The binder covers a mostly helical surface on a HEPN AbiU2-like domain-containing protein from Pseudomonadota. This surface runs from the target's N-terminal helix across a patch of aromatic and aliphatic side chains to a polar edge rich in arginine.

Target sequence: MQAMNLGAVDPFIADLEERLLRRLIEEERTPLPDALFVSAQSQMWIFAAYELLRTWRQRASDMIKWHDNSGLEIKLRALEEDQGYRHFGRAYRASQIKKVIEDPSMIPRIRDDLRRVHILFGRLEALRVSLAKHEVRGRIGSVALAPGYGRINQWCGALDYELENGRYSMGYVNRREIADDIRGLLTMDELPTGEELASFDEYMKGPPHDLLD

Starting minibinder, 66 residues: AEEVLELFEELKKKNPKYAKLLTFYQEIFEELYEIYFDDDDDDDGSITEEEFEALFKSFLEAFANS

Modelled complex:
């Protein structure tokens, strides 16, 4: 469910991105309708990826919390008692809790998975926030072209979006990089160290400046 | 939700070359809708049903110009 439809959409968007780049090179100007279409695809894909990953992270964290507090069976019972009306989502979550109760070795694996996605999620979240700022400015009647579509990456055609920390550019990220990072999670053999996670977290805050409100 | 799903179907007919892509996005819409509104596990999602549907309607306008 979570990755399957995003994985199916990714090649479609990648093809659009490649065609966008080819047209830019051939016409030596931005093919604006194509750029706007790729932008819409990119923004929706990023939104969906963010929301699915955020939800997974919350549920993984809750599972660890309930395990650590000996609350798994209490939570399972609450989900199973809930009602005369059946909810597919509650049944699925109950089954996941049952699996953890039956196999506690899943908890260390969930902790490892949370570490594996930490940096990717931080980048995805920053990109999602950046797109929300551009969407507000780029809605009806704005000078929209720059805020709404990003920069066409010269290597792959994906749209580069600038990440900012208030007043500093923190580089560029595009949808293709996020999609590749997600695929890389399946083959990640080494976990980020605590130091690498902390270093990433400090990088995302930007230079140490007093931003008094 | 029914209004957005009807729009997906309308756009698939109008844009046959994107029908497969629209089908994948429709499935994503349905999955996210379930997460936010049918599961009833009140996460900090904070997005209202109206806001969620407006986001998808705005996205689908891109196909009307293609």

The binder meets it mainly through its second and third helices and the acidic loop between them. All structures and binding outcomes here are computed, not measured. Each design mutates the parent, meaning the best binder so far; mutated residues are the binder's, and their contact partners are the target's.

## Design 1: Leu55Asp

Leu55, on the binder's third helix, rests against target Met44 and Phe47. Leu55Asp, applied to this binder, is predicted to yield a far looser complex. No reliable bound arrangement emerges, probably because a carboxylate is costly to bury against two nonpolar side chains. The starting binder remains the parent.

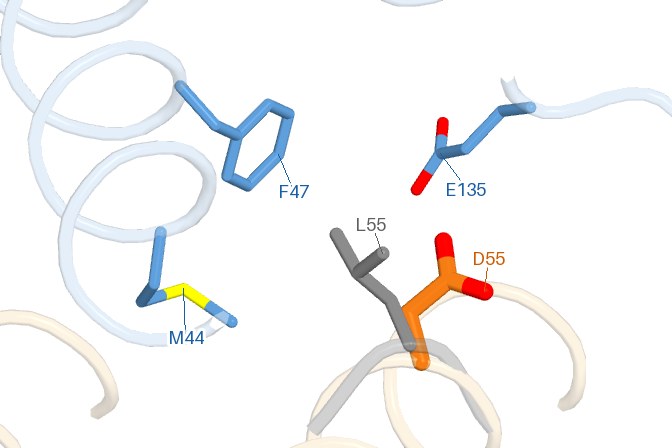
Leu55Asp, with the old side chain in gray, the new one in orange, and target Met44, Phe47 and Glu135 in blue. Each close-up shows one of several predicted models, with close polar atoms joined by dashes; only those that persist from model to model count as bonds in the text.

## Design 2: Ile28Leu/Ser46Asp

Ile28, on the second helix, touches target Asn5, while loop residue Ser46 has no regular partner. Assuming the binder acquires Ile28Leu/Ser46Asp, the complex is expected to be less stable. Leu28 meets Ala48 instead, Asp46 finds no lasting contact, and binder Tyr18 leaves target Phe37. Altered branching or the added charge could be responsible. Neither mutation is kept.

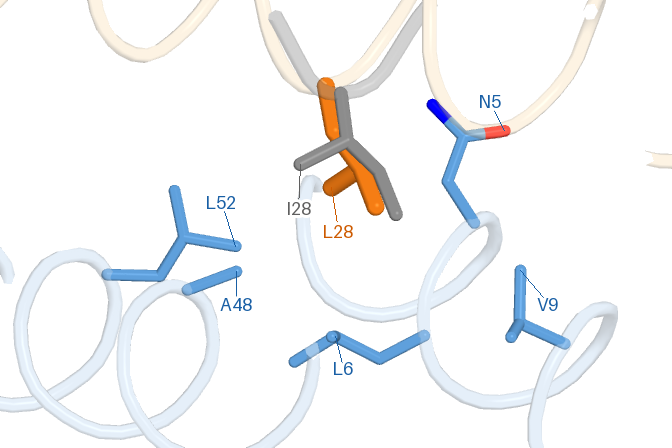
Ile28Leu with target Asn5, Leu6, Val9, Ala48 and Leu52.

## Design 3: Ile35Ala/Phe59Met

Ile35, on the second helix, lies against target Thr55; Phe59, on the third, covers Ala40, Gln41 and Met44. Predicted binding after Ile35Ala/Phe59Met: reduced. Met59 retains only Met44, and Ala35 trades its packing for a backbone hydrogen bond to Arg59. The lost packing may outweigh contacts gained elsewhere, though each mutation's share is unknown. The parent stays.

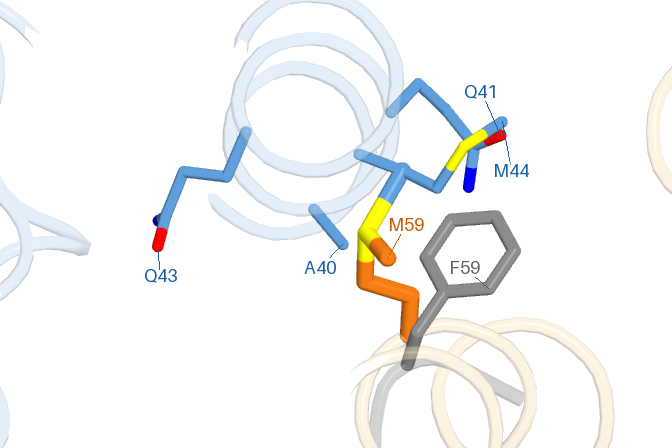
Phe59Met with target Ala40, Gln41, Gln43 and Met44.

## Design 4: Tyr36Trp/Asp38Gln

Late in the second helix, Tyr36 leans on and hydrogen-bonds to target Glu51, and the Asp38 backbone bonds to His87. Applying Tyr36Trp/Asp38Gln yields a much looser binder in the prediction. The model cannot place it with confidence. Tryptophan's bulk and lack of a hydroxyl may fit poorly beside Glu51, but Gln38 could contribute. Both are dropped.

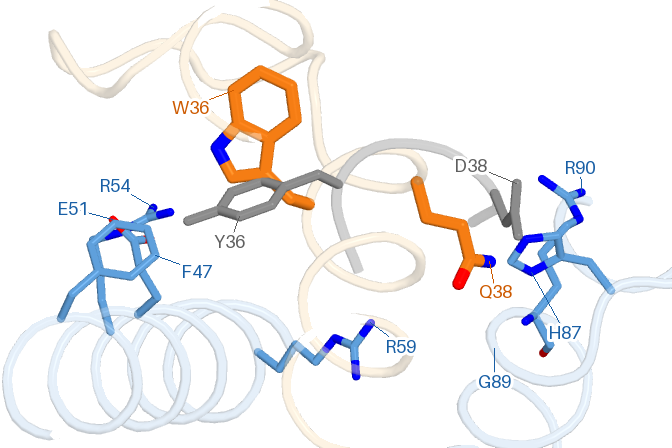
Tyr36Trp/Asp38Gln with target residues including Glu51, Arg54, Arg59 and His87.

## Design 5: Glu27Met/Asp38Glu

On the second helix, Glu27 only grazes target Asn5, while Asp38 has its backbone bond to His87. If the binder acquires Glu27Met/Asp38Glu, the modelled complex becomes more stable. Met27 settles against Asn5, binder Ile28 gains target Leu6, and Glu38 merely brushes His87. Closer packing on the target's N-terminal helix is a plausible cause, although neither mutation is tested alone. This design becomes the parent.

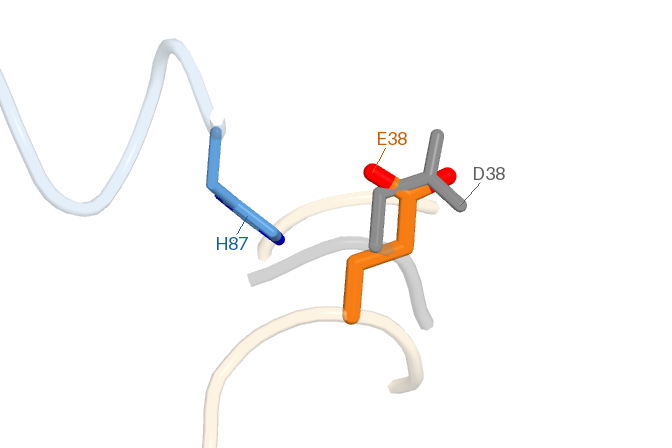
Asp38Glu with target His87.

## Design 6: Phe24Ile/Phe56Ile

Phe24, on the second helix, spans target Ala8, Val9 and Phe12; Phe56, on the third, touches Met44. Computed binding after Phe24Ile/Phe56Ile: greatly reduced. Ile24 contacts Asn5 and Val9, and Ile56 still reaches Met44. Binder Tyr18 replaces Lys20 against target Phe12, and binder Tyr25 loses its hydrogen bond to the Gln41 backbone. One or both smaller side chains may reseat the helices unfavorably. The pair is discarded.

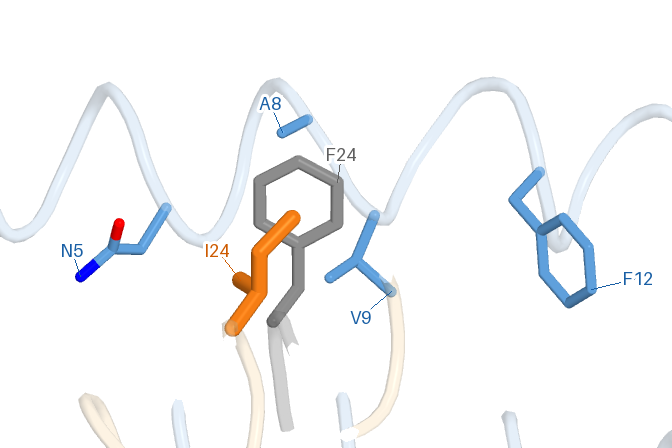
Phe24Ile with target Asn5, Ala8, Val9 and Phe12.

## Design 7: Glu31Leu

In the current parent, Glu31 on the second helix lies against target Leu52. Glu31Leu, applied here, is predicted to give a far looser binder. Leu31 keeps that contact, while binder Ile28 loses target Leu6. So small a change hardly explains the drop, but this position near the target's N-terminus may prefer a polar or acidic group. Glu31 stays.

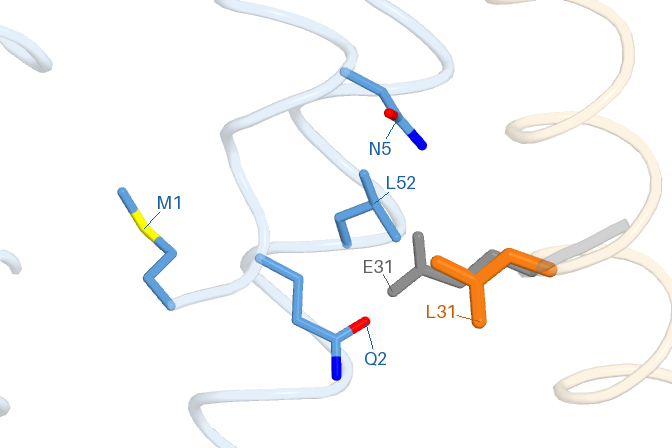
Glu31Leu with target Met1, Gln2, Asn5 and Leu52.

## Design 8: Phe56Trp

Phe56 sits against target Met44. Assuming the binder takes on Phe56Trp, the complex is expected to be more stable. Trp56 has the same partner, and binder Tyr25 loses its bond to the target Gln41 backbone, so the contacts do not explain the gain. The larger ring may cover the methionine more fully. Trp56 is carried forward.

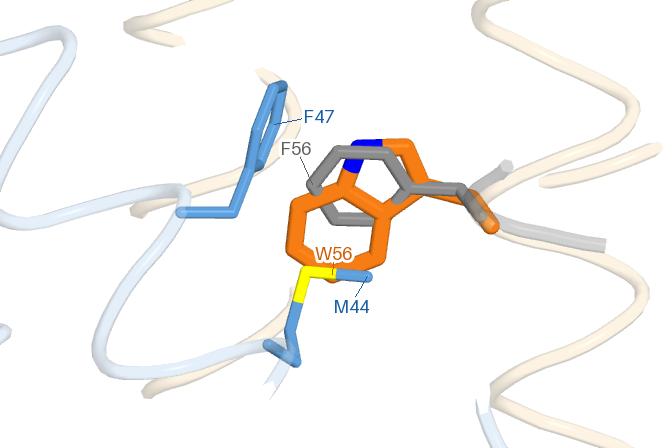
Phe56Trp with target Met44 and Phe47.

## Design 9: Glu38Val/Leu55Phe

Glu38 skims target Arg86 and His87, and Leu55 nestles against Met44 and Phe47. Predicted binding after Glu38Val/Leu55Phe: reduced. Val38 stays marginally near His87, and Phe55 keeps both of leucine's partners. The contacts offer no clear cause: the ring may crowd the site, or valine may suit the helix end poorly. The parent is unchanged.

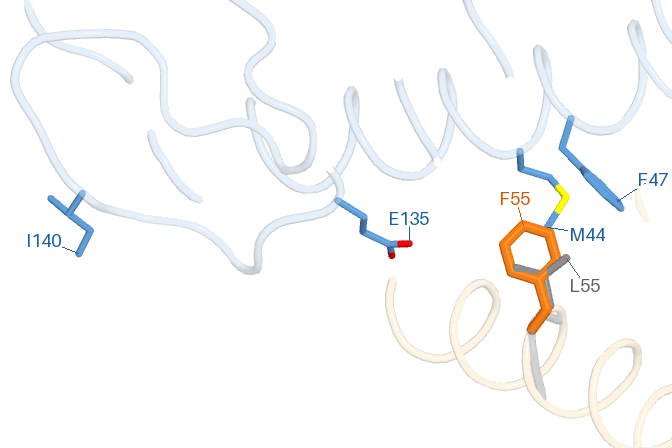
Leu55Phe with target Met44, Phe47, Glu135 and Ile140.

## Design 10: Tyr25Trp/Ile47Met

Tyr25, on the second helix, touches target Val9 and Met44 and hydrogen-bonds to Gln41; loop residue Ile47 has no consistent contact. Applying Tyr25Trp/Ile47Met yields a binder predicted to be tighter. Trp25 preserves those interactions and adds Trp45, while Met47 reaches target Phe47. Either or both may help by burying more nonpolar surface. Both pass into the new parent.

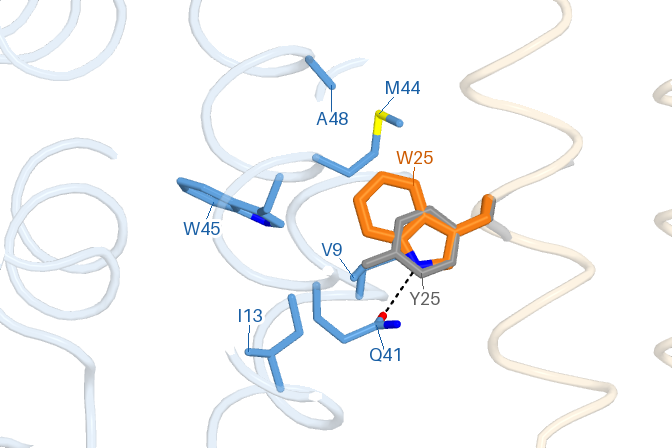
Tyr25Trp with target residues including Val9, Gln41, Met44 and Trp45.

## Design 11: Phe24Val/Leu32Arg

Phe24 covers target Ala8, Val9 and Phe12, and Leu32, two turns along, contacts Phe47, Ala48 and Leu52. With Phe24Val/Leu32Arg, the modelled complex is about as stable as before. Val24 exchanges Phe12 for Asn5, and binder Ile35 loses target Thr55. Arg32 lies along Glu51 and hydrogen-bonds to its backbone and to Thr55, but approaches the like-charged Arg54. The new bonds may offset lost packing and repulsion. Neither mutation is adopted.

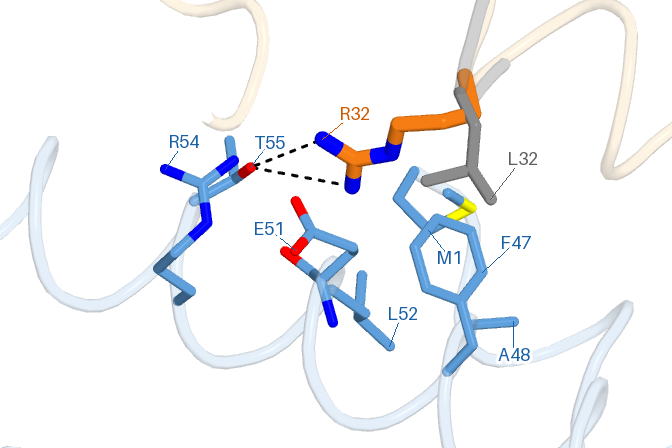
Leu32Arg with target residues including Glu51, Leu52, Arg54 and Thr55.

## Design 12: Phe24Pro

Phe24 again starts against target Ala8, Val9 and Phe12. Computed binding after Phe24Pro: essentially unchanged. Pro24 holds Ala8 and Val9 but not Phe12, suggesting that the aromatic ring is dispensable in this parent. Proline may be tolerated because it falls early in the helix. The parent keeps Phe24.

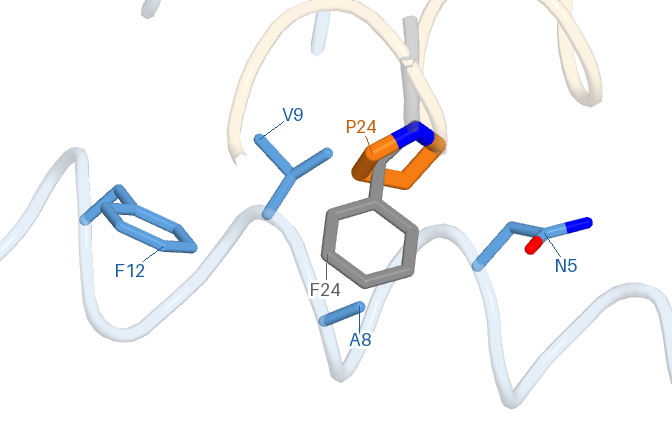
Phe24Pro with target Asn5, Ala8, Val9 and Phe12.

## Design 13: Tyr18Phe

Tyr18, in the loop before the second helix, rests on target Phe37. Tyr18Phe yields a binder predicted to be roughly equivalent to the parent. Phe18 keeps the contact, and binder Leu55 picks up target Ile140. The hydroxyl apparently adds little to this aromatic pairing. Tyr18 remains.

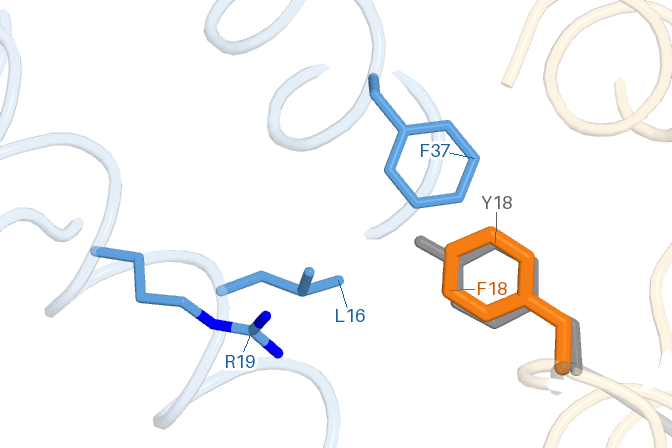
Tyr18Phe with target Leu16, Arg19 and Phe37.

## Design 14: Glu34Lys/Phe63Arg

Glu34, on the second helix, hydrogen-bonds to the backbone of target Gly89; Phe63, on the third, lies against Phe37 and Gln41. Assuming the binder acquires Glu34Lys/Phe63Arg, the complex is expected to be far less stable. Lys34 has no lasting partner, Arg63 scarcely reaches Phe37, and binder Ala62 and Ser66 also lose that ring. Uncovering Phe37 and adding positive charge near the target's arginines could both be costly. The parent stands.

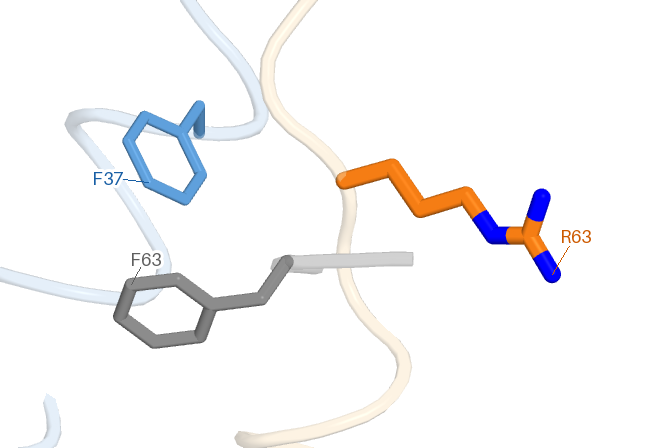
Phe63Arg with target Phe37, the old binder superimposed on the new pose.

## Design 15: Glu31Asp/Asp39Asn

Glu31 touches target Gln2 and Leu52, while loop residue Asp39 forms salt bridges with Arg59 and Arg93. Predicted binding after Glu31Asp/Asp39Asn: about the same. Asp31 keeps Gln2 and hydrogen-bonds to Asn5, whereas Asn39 only grazes Arg59. The new bond, or neighboring binder aspartates that engage the same arginines, may cushion the lost salt bridges. Neither mutation is retained.

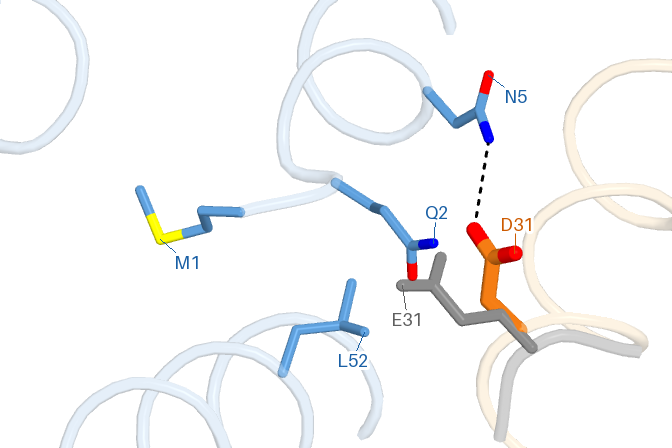
Glu31Asp with target Met1, Gln2, Asn5 and Leu52.

## The resulting binder

The best binder overall is design 10, which carries Tyr25Trp/Glu27Met/Asp38Glu/Ile47Met/Phe56Trp. Its predicted binding is far better than that of the starting binder, and its interface is modelled with confidence.

Final sequence: AEEVLELFEELKKKNPKYAKLLTFWQMIFEELYEIYFEDDDDDDGSMTEEEFEALWKSFLEAFANS

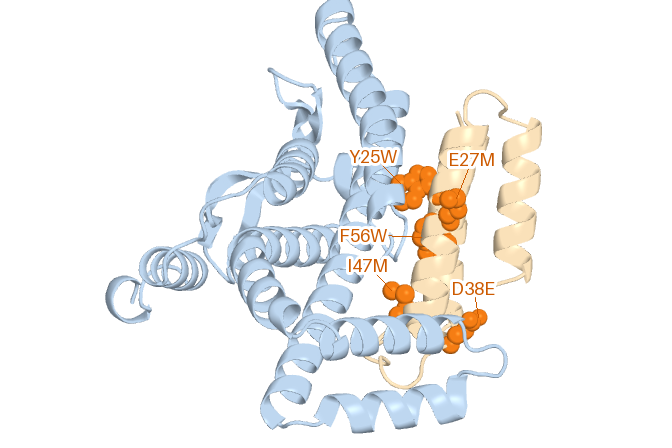
The whole final complex, with the target in pale blue, the binder in pale orange, and side chains that differ from the start as orange spheres.

## What this target wants

The predictions favor a nonpolar core over target Met44 and Phe47, built from binder Trp25, Met47, Leu55, Trp56 and Phe59. Large aromatics suit positions 25 and 56, with Trp25 also hydrogen-bonding to target Gln41, while leucine is the best of the residues tried at 55. Only Trp56 shows its benefit in isolation. Flanking this core, the favored binder places Met27 and Ile28 on the target's N-terminal helix and the rings of Tyr18 and Phe63 on target Phe37.

At the polar margins, the predictions favor an acidic residue at binder position 31, Tyr36 against target Glu51, Glu34 near target Gly89, and an acidic loop facing the target's arginines. Binder position 24 tolerates a smaller side chain, position 18 needs no hydroxyl, and Arg32 and Asn39 are neutral in the pairs tried.

The clearest changes to avoid are aspartate at binder position 55 and leucine at 31, each of which sharply weakens predicted binding on its own. Tyr36Trp/Asp38Gln, Phe24Ile/Phe56Ile and Glu34Lys/Phe63Arg also carry large predicted penalties, though only as pairs. In the second of these, the tolerance at position 24 makes the loss of the ring at 56 the likelier cause.